# Binder design against an XdhC family protein

Target, an XdhC family protein from *Paracidovorax avenae*: MALTSPLHALLQGLAARPACLVEVESIQGSVPRERGAWMAVFADGPLLGTIGGGRLEWDAVREARARLSAPAPAAPPVVRFALGPSLGQCCGGVVHLRFTRVEAPDREALARHRAPARAPG

Starting binder: DRSKEFKDFIEEKIKDKVDNFEAEQYGYSDEDSFNAMIKFEYKGNEVFVDVYVDEDDNTSIKISLEKDDKELRKEVRKTFEKLLKEFLKRR

Computed backbone of the complex, before any changes:
């Protein structure tokens, strides 16, 4: 039986193309996931890992893919997202997401660094 | 790929009834389950639907709305429950 995790899938995909790693760097208030949660976004194809779903995740995917398609060295690595309140949902918190382009040479460092993100669902 | 088939099925059923339809999926090695991350505009609201179906066809549907609206939430849930049942019966 083959075991596959978001980290394993990321390392495998990086052999062919770059990704944008999206990490929860800091939080204030009620937010979907804890600091250190992450996802990886390739230009196309499935998302790996999750930072909590919903509006935040869609905005993060859009930002990550924009960075992959139009490299901008001056783009700030950390972006602040203010979450709107929603009944029965995550309250109006603030999340800072770190966006990092990762490529094949980064695979060893990624394999060593952090607890793997859990698969969604 | 059941997730891609499901996303295509949903798109076919609702794309002409909503605005700005988009769909994504999470990647994992478990071929017996599927998921979709869906977003669209409908009735003046932005709607986010996350669907997960495990290998035993147990389902989870999570709906988030930009603006609170109990009636719209019920409508969206009923619609996606119906569509998901239809999709599973075809398979």
């Amino acid at each position: 039986m083959a075991l596959t995790s978001p980290l394993h899938a990321l390392l495998q995909g990086l052999a062919a193309r770059p990704a944008c790693l999206v990490e929860v760097e800091s939080i204030q208030g009620s937010v979907p996931r804890e600091r250190g949660a992450w996802m990886a976004v390739f230009a196309d194809g499935p998302l790996l890992g999750t930072i909590g779903g919903g509006r935040l995740e869609w905005d993060a995917v859009r930002e990550a893919r924009a960075r992959l398609s139009a490299p901008a060295p001056a783009a700030p690595p950390v972006v602040r997202f203010a979450l709107g309140p929603s009944l029965g949902q995550c309250c109006g918190g603030v999340v800072h997401l770190r966006f990092t382009r990762v490529e094949a040479p980064d695979r060893e460092a990624l394999a060593r660094h952090r607890a793997p993100a859990r698969a969604p669902g | 790929d059941r997730s891609k088939e499901f996303k295509d099925f949903i798109e076919e059923k609702i794309k002409d009834k909503v605005d700005n339809f988009e769909a994504e999926q999470y990647g994992y090695s478990d071929e017996d389950s599927f998921n979709a991350m869906i977003k669209f505009e409908y009735k003046g609201n932005e709607v986010f639907v996350d669907v997960y179906v495990d290998e035993d066809d147990n389902t989870s549907i999570k709906i988030s709305l930009e603006k609170d609206d109990k009636e719209l939430r019920k409508e969206v849930r009923k619609t996606f429950e119906k569509l998901l049942k239809e999709f599973l019966k075809r398979r």

Every structure and binding effect described here is a computational prediction, not a measurement.

## Mutant 1

Q: The binder's Met37 rests against target Leu47, Glu57 and Trp58. Lys39 lies on Trp58, near the target's like-charged Arg62, while Ile63 has no steady contact. What's the predicted binding verdict on Met37 to Ile, Lys39 to Val and Ile63 to Leu?

A: Unfavorable: much weaker binding. No reliable complex emerges. The shorter, branched side chains may cover Trp58 poorly.

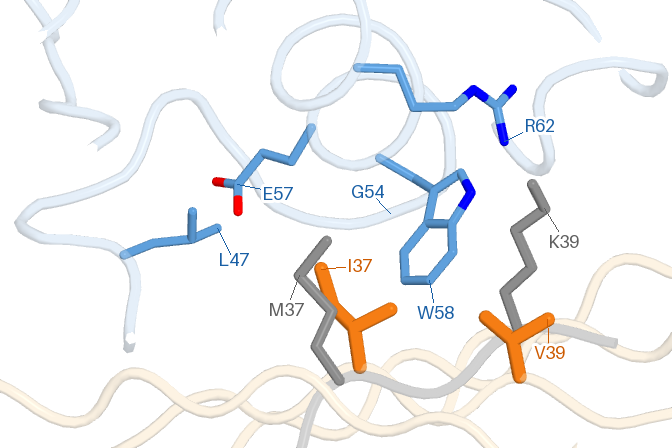
Met37 to Ile and Lys39 to Val by target Leu47, Trp58 and Arg62, with old side chains gray, new ones orange and target residues blue. Throughout, dashed lines are the polar contacts of just the one model drawn; a bond that most other predictions lack is treated as absent in the text.

## Mutant 2

Q: Binder Ile38 grazes target Trp58, and Phe48 presses against Gly54, Arg55 and Trp58. What affinity change is expected for Ile38 to Trp with Phe48 to Leu?

A: A decrease, so the starting design stays. Both positions keep their partners, but binder Glu66 loses its salt bridge to target Arg55, among other shifts. Leucine may cover this patch less fully than a ring.

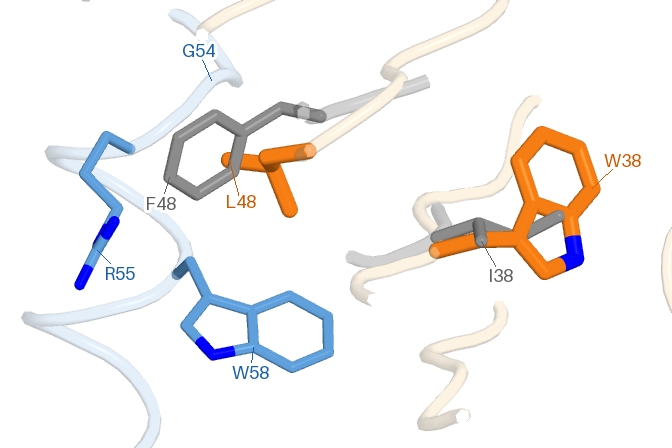
Phe48 to Leu and Ile38 to Trp by target Gly54, Arg55 and Trp58.

## Mutant 3

Q: Binder Ser29 only brushes target Leu3, as Ile38 does Trp58. What's the predicted effect on binding of Ser29 to Glu and Ile38 to Phe?

A: Positive. This becomes the best design so far, and later mutants inherit both mutations. Neither new residue gains a contact, so the cause is unclear. Elsewhere, binder Asp50 settles against target Gly53, while Glu22 lets go of target Arg62 and Met37 of target Leu47.

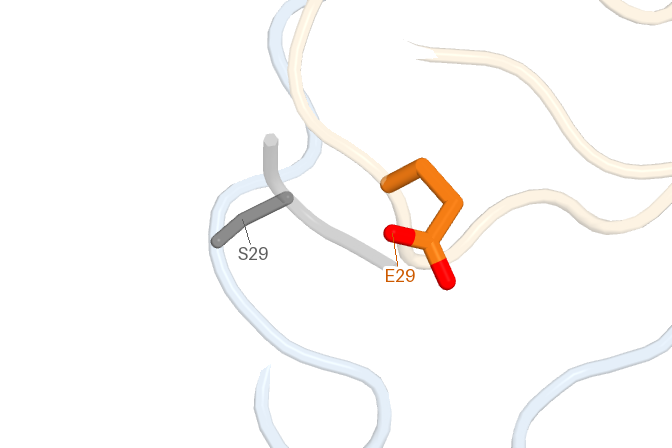
Ser29 to Glu, with the old binder laid onto the new pose and no target residue close enough to draw.

## Mutant 4

Q: Binder Glu24 lies against target Leu47 and Trp58 and forms a salt bridge with Arg65. Gln25 touches target Pro46 and hydrogen-bonds to Leu47, backbone to backbone. How is binding predicted to shift with Glu24 to Ile and Gln25 to Glu?

A: Downward. Glu25 keeps its contacts, and Ile24 adds target Pro46 but cannot pair with Arg65. Binder Glu46 also loses its bridge to target Arg55. The extra nonpolar contact may not repay the lost charge pairs.

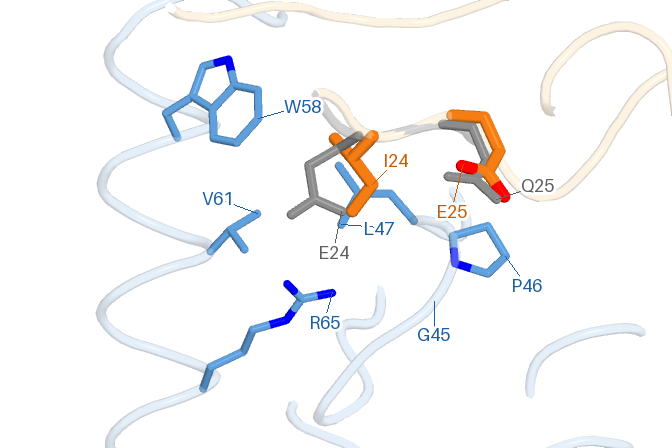
Glu24 to Ile and Gln25 to Glu by target Pro46, Leu47, Trp58 and Arg65.

## Mutant 5

Q: Binder Phe38 grazes target Trp58, Phe48 covers Gly54, Arg55 and Trp58, and Asp50 touches Gly53 and hydrogen-bonds to Gly54's backbone. Would Phe38 to Tyr, Phe48 to Tyr and Asp50 to Glu hurt binding?

A: Yes, they're predicted to hurt badly. The binder docks differently, though both tyrosines keep the old partners. Glu50 loses the glycine contacts and sits near target Glu57, where like charges probably repel.

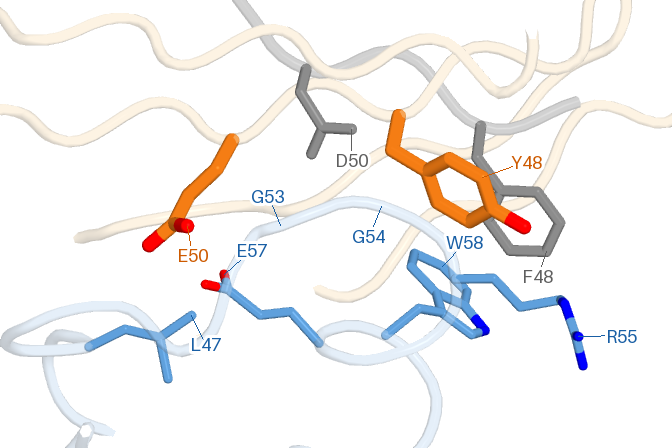
Phe48 to Tyr and Asp50 to Glu by target Gly53, Gly54, Arg55 and Glu57.

## Mutant 6

Q: Binder Glu22 leans on target Trp58, Ala23 skims it, and Met37 spans Glu57 and Trp58. What's the predicted verdict on Glu22 to Val, Ala23 to Phe and Met37 to Val?

A: Unfavorable: far weaker binding, with no trustworthy pose. Valine may be too short to reach Trp58 from either position.

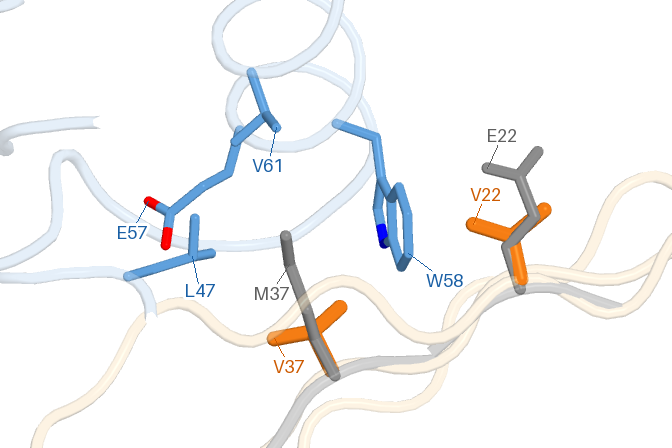
Met37 to Val and Glu22 to Val, laid onto the earlier pose by target Glu57 and Trp58.

## Mutant 7

Q: Binder Gln25 and Gly27 both make backbone hydrogen bonds with target Leu47, and Gln25 also touches Pro46. What affinity change is expected for Gln25 to Glu with Gly27 to His?

A: A large decrease. The pose shifts, both backbone bonds disappear, and binder Tyr26 leaves target Glu57. New salt bridges to target Arg62 apparently cannot make up for this.

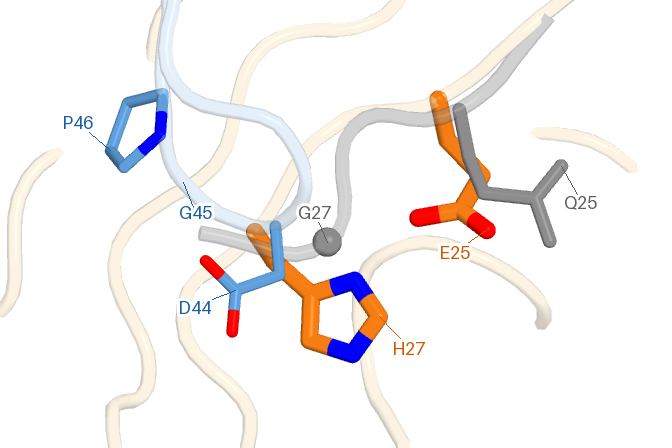
Gly27 to His and Gln25 to Glu by target Asp44, Gly45 and Pro46, with the old binder laid onto the new pose.

## Mutant 8

Q: Binder Glu24 contacts target Leu47, Trp58 and Arg65, Gly27 bonds to Leu47's backbone, and Phe38 skims Trp58. What's the predicted effect of Glu24 to Val, Gly27 to Met and Phe38 to Ile?

A: Strongly negative. Met27 keeps the backbone bond and reaches target Leu48, but Val24 gives up the Arg65 salt bridge. That may contribute, as may undoing Phe38.

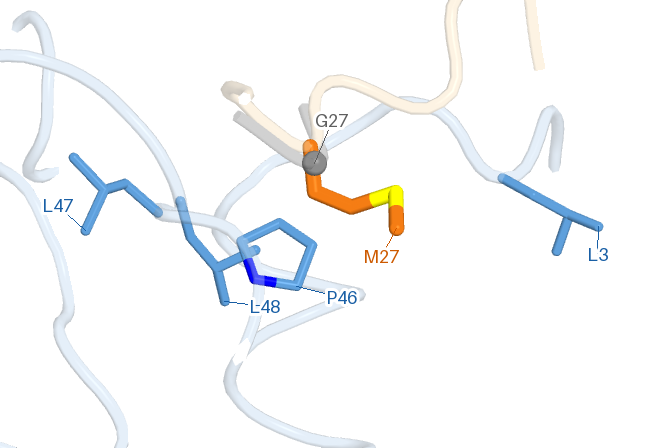
Gly27 to Met by target Leu3, Pro46, Leu47 and Leu48.

## Mutant 9

Q: Binder Met37 and Lys39 both lie against target Trp58, Met37 also meets Glu57, and Phe38 is peripheral. How is binding predicted to shift with Met37 to Ser, Phe38 to Val and Lys39 to Pro?

A: Sharply downward, with no dependable pose. Serine offers little packing surface, and proline, lacking a backbone NH, probably disrupts this strand.

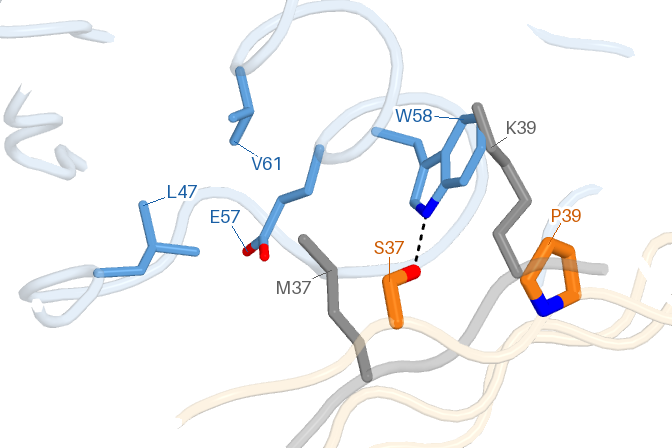
Met37 to Ser and Lys39 to Pro by target Leu47, Glu57 and Trp58.

## Mutant 10

Q: Binder Tyr26 nestles against target Leu47, Gly49 and Glu57, hydrogen-bonding to the last, and Met37 spans Glu57 and Trp58. Would Tyr26 to Gln and Met37 to Arg hurt binding?

A: Yes, a large loss is predicted. In a different pose, Gln26 moves to target Arg65. Arg37 touches target Trp58 and Val61 and bonds to Trp58's backbone, but also nears Arg65. Repulsion there and the missing ring are both plausible costs.

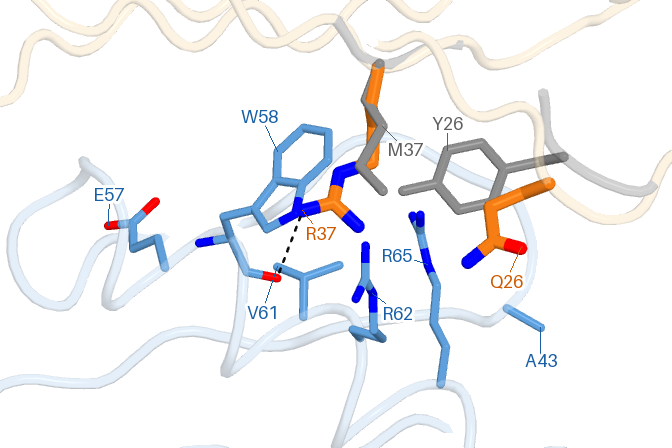
Met37 to Arg and Tyr26 to Gln by target Trp58, Val61 and Arg65, with the old binder laid onto the new pose.

## Mutant 11

Q: Binder Glu24 pairs with target Arg65, Gly27 bonds to Leu47, and Phe48 covers Gly54, Arg55 and Trp58. What's the predicted verdict on Glu24 to Phe, Gly27 to Leu and Phe48 to Tyr?

A: Unfavorable: much weaker binding. The complex is too uncertain to read, though added bulk and a lost charge are possible causes.

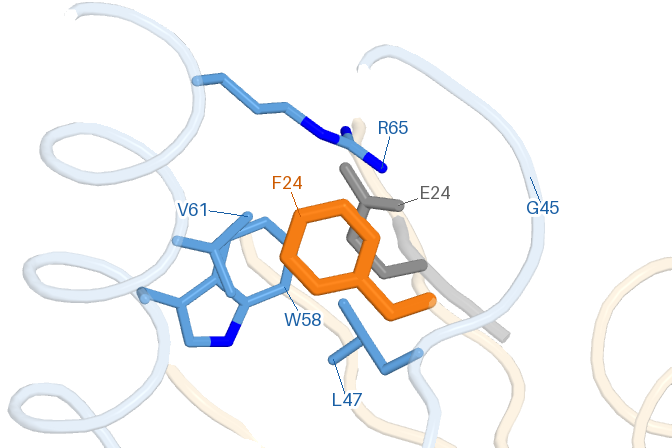
Glu24 to Phe by target Leu47, Trp58, Val61 and Arg65.

## Mutant 12

Q: Binder Gly27 bonds to target Leu47's backbone, Tyr28 brushes Leu3, Thr4 and Ser5, and Ser64 hydrogen-bonds to Gly88's backbone. What affinity change is expected for Gly27 to His, Tyr28 to Val and Ser64 to Glu?

A: An increase. This is now the best design so far, and all three mutations carry forward. His27 keeps the Leu47 bond, adds one to target Thr4's backbone, and fits against Pro6, Ala9 and Leu48. Binder Glu29 and Glu31 gain backbone bonds to target Leu3 and Met1, respectively, while Val28 and Glu64 make only glancing contact. Gripping the target's N-terminus probably helps, but His27 also appears in mutant 7, so its context seems to matter.

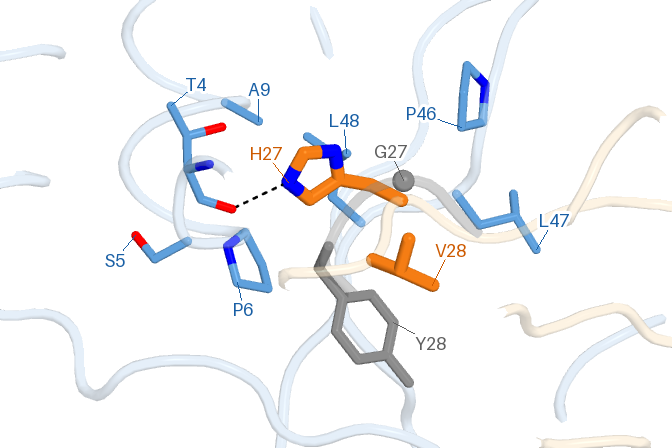
Gly27 to His and Tyr28 to Val by target Thr4, Pro6, Ala9, Leu47 and Leu48.

## Mutant 13

Q: Binder Tyr26 hydrogen-bonds to target Glu57, Glu31 holds Met1 and Leu3, and Lys39 lies on Trp58. What's the predicted effect of Tyr26 to Phe, Glu31 to Arg and Lys39 to Glu?

A: Strongly negative, with no credible pose. Phenylalanine lacks the hydroxyl suited to Glu57, though either charge reversal could also be responsible.

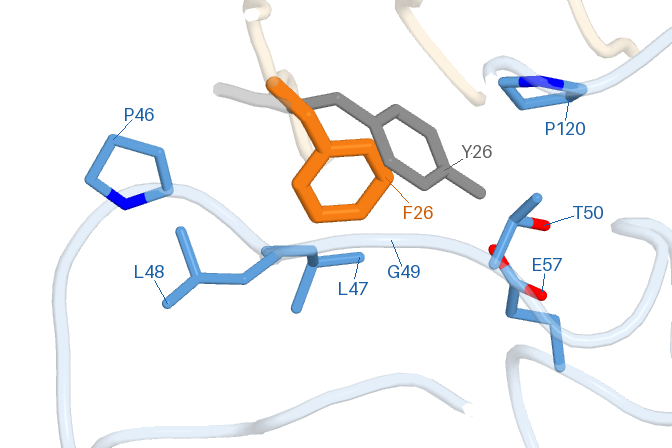
Tyr26 to Phe, laid onto the earlier pose by target Leu47, Gly49 and Glu57.

## Mutant 14

Q: Binder Glu22 leans on target Trp58, Ala23 skims it, and Glu64 grazes Gly54 and Arg55. How is binding predicted to shift with Glu22 to Lys, Ala23 to Arg and Glu64 to Ser?

A: Steeply downward. Lys22 still touches Trp58, but binder His27 loses target Pro6, and Glu31 its bond to target Met1. Added positive charge may suit this arginine-rich surface poorly.

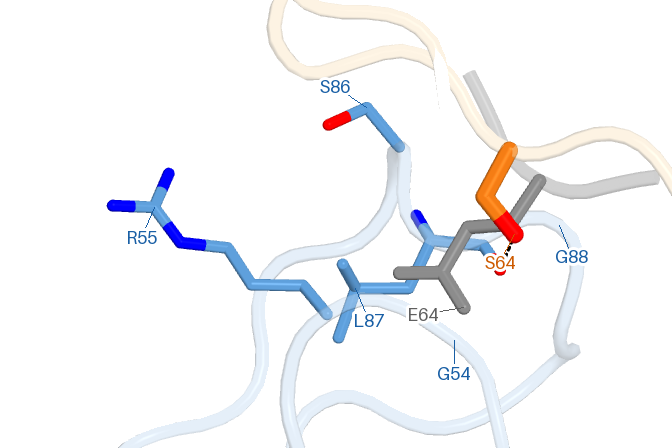
Glu64 to Ser by target Gly54, Arg55, Ser86 and Gly88.

## Mutant 15

Q: Binder Glu24 pairs with target Arg65, His27 grips Thr4, Pro6, Ala9 and Leu48, and Glu29 holds Leu3, Ser5 and Pro6. Would Glu24 to Met, His27 to Ala and Glu29 to Asn hurt binding?

A: Yes, they're predicted to hurt. Met24 trades target Arg65 for Val61, Ala27 keeps only the backbone bond to Leu47, and Asn29 and Glu31 slip off the target's N-terminus. The smaller interface likely contributes.

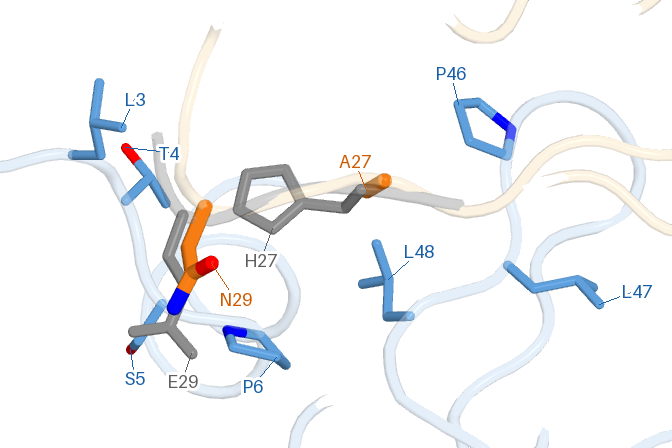
His27 to Ala and Glu29 to Asn by target Leu3, Thr4, Pro6 and Leu48.

## Mutant 16

Q: Binder Gln25 touches target Pro46 and bonds to Leu47's backbone, while Lys62 just reaches Gly121. What's the predicted verdict on Gln25 to Glu with Lys62 to Arg?

A: Unfavorable: far weaker binding. Glu25 keeps its contacts and Arg62 makes no lasting one. However, binder Tyr26 parts from target Glu57, and His27 swaps its Thr4 bond for one to target Gly49. A charge at 25 may unsettle its neighbors.

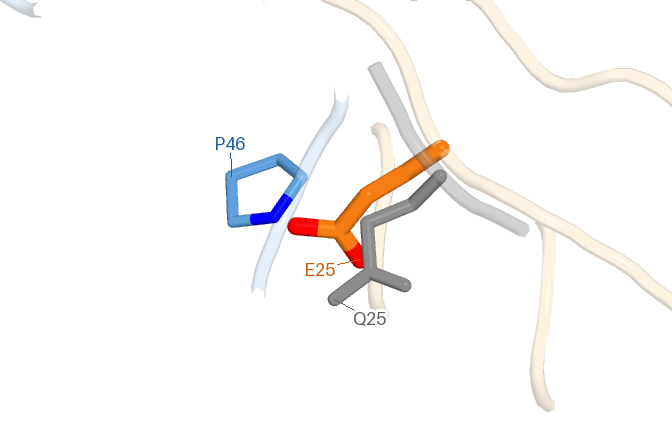
Gln25 to Glu by target Pro46.

## Mutant 17

Q: Binder Glu31 holds target Met1 and Leu3, Phe48 covers Gly54, Arg55 and Trp58, and Tyr52 brushes Pro120. What affinity change is expected for Glu31 to Phe, Phe48 to Leu and Tyr52 to Trp?

A: A large decrease. Phe31 loses the Met1 backbone bond, and Trp52 finds no steady partner. Leu48 keeps its contacts, but binder Asp50 leaves target Gly53 and Gly54, and Met37 leaves target Glu57. The ring at 48 may help seat these residues.

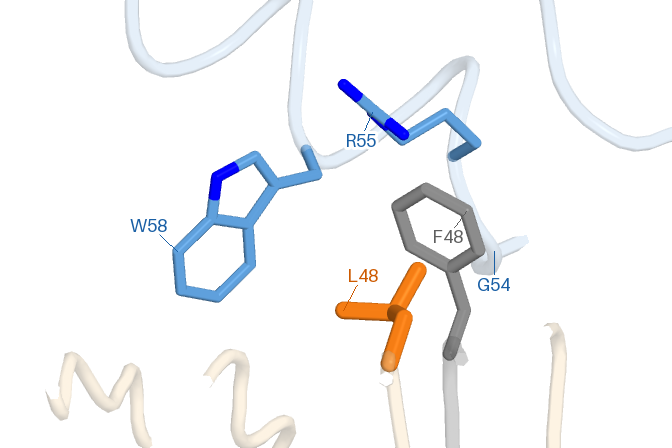
Phe48 to Leu by target Gly54, Arg55 and Trp58.

## What the target wants

Mutant 12 is the best overall, predicted to bind far better than the start. It carries Gly27 to His, Tyr28 to Val, Ser29 to Glu, Ile38 to Phe and Ser64 to Glu.

Final binder: DRSKEFKDFIEEKIKDKVDNFEAEQYHVEDEDSFNAMFKFEYKGNEVFVDVYVDEDDNTSIKIELEKDDKELRKEVRKTFEKLLKEFLKRR

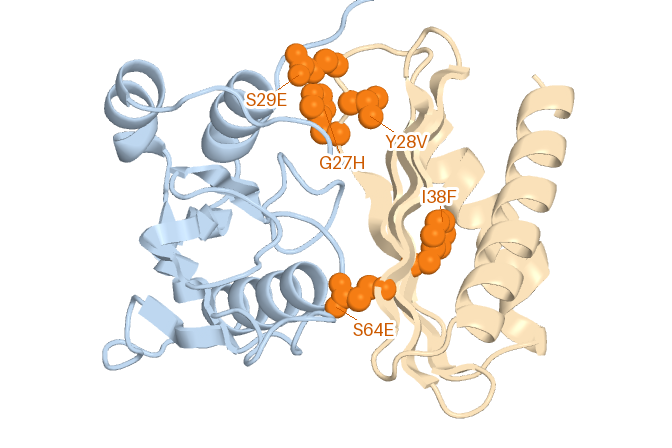
The final complex, with the target pale blue, the binder pale orange and the mutated side chains as orange spheres.

No mutation is tested alone, so individual preferences are inferences. Around target Trp58, the predictions favor long side chains at binder positions 22, 37 and 39 (Glu, Met and Lys), with Phe48 alongside and short Asp50 against the target's glycines. They favor acidic Glu24 and Glu66 opposite target Arg65 and Arg55, and Tyr26 for its ring and its hydrogen bond to target Glu57.

Neutral Gln25 and His27 pair with the backbone of target Leu47, and His27, Glu29 and Glu31 extend the hold along the target's N-terminus.

The predictions disfavor designs with short or branched residues at 37 and 39, a nonpolar residue at 24, Glu at 25 or 50, Leu or Tyr at 48, or added positive charge near the target's arginines.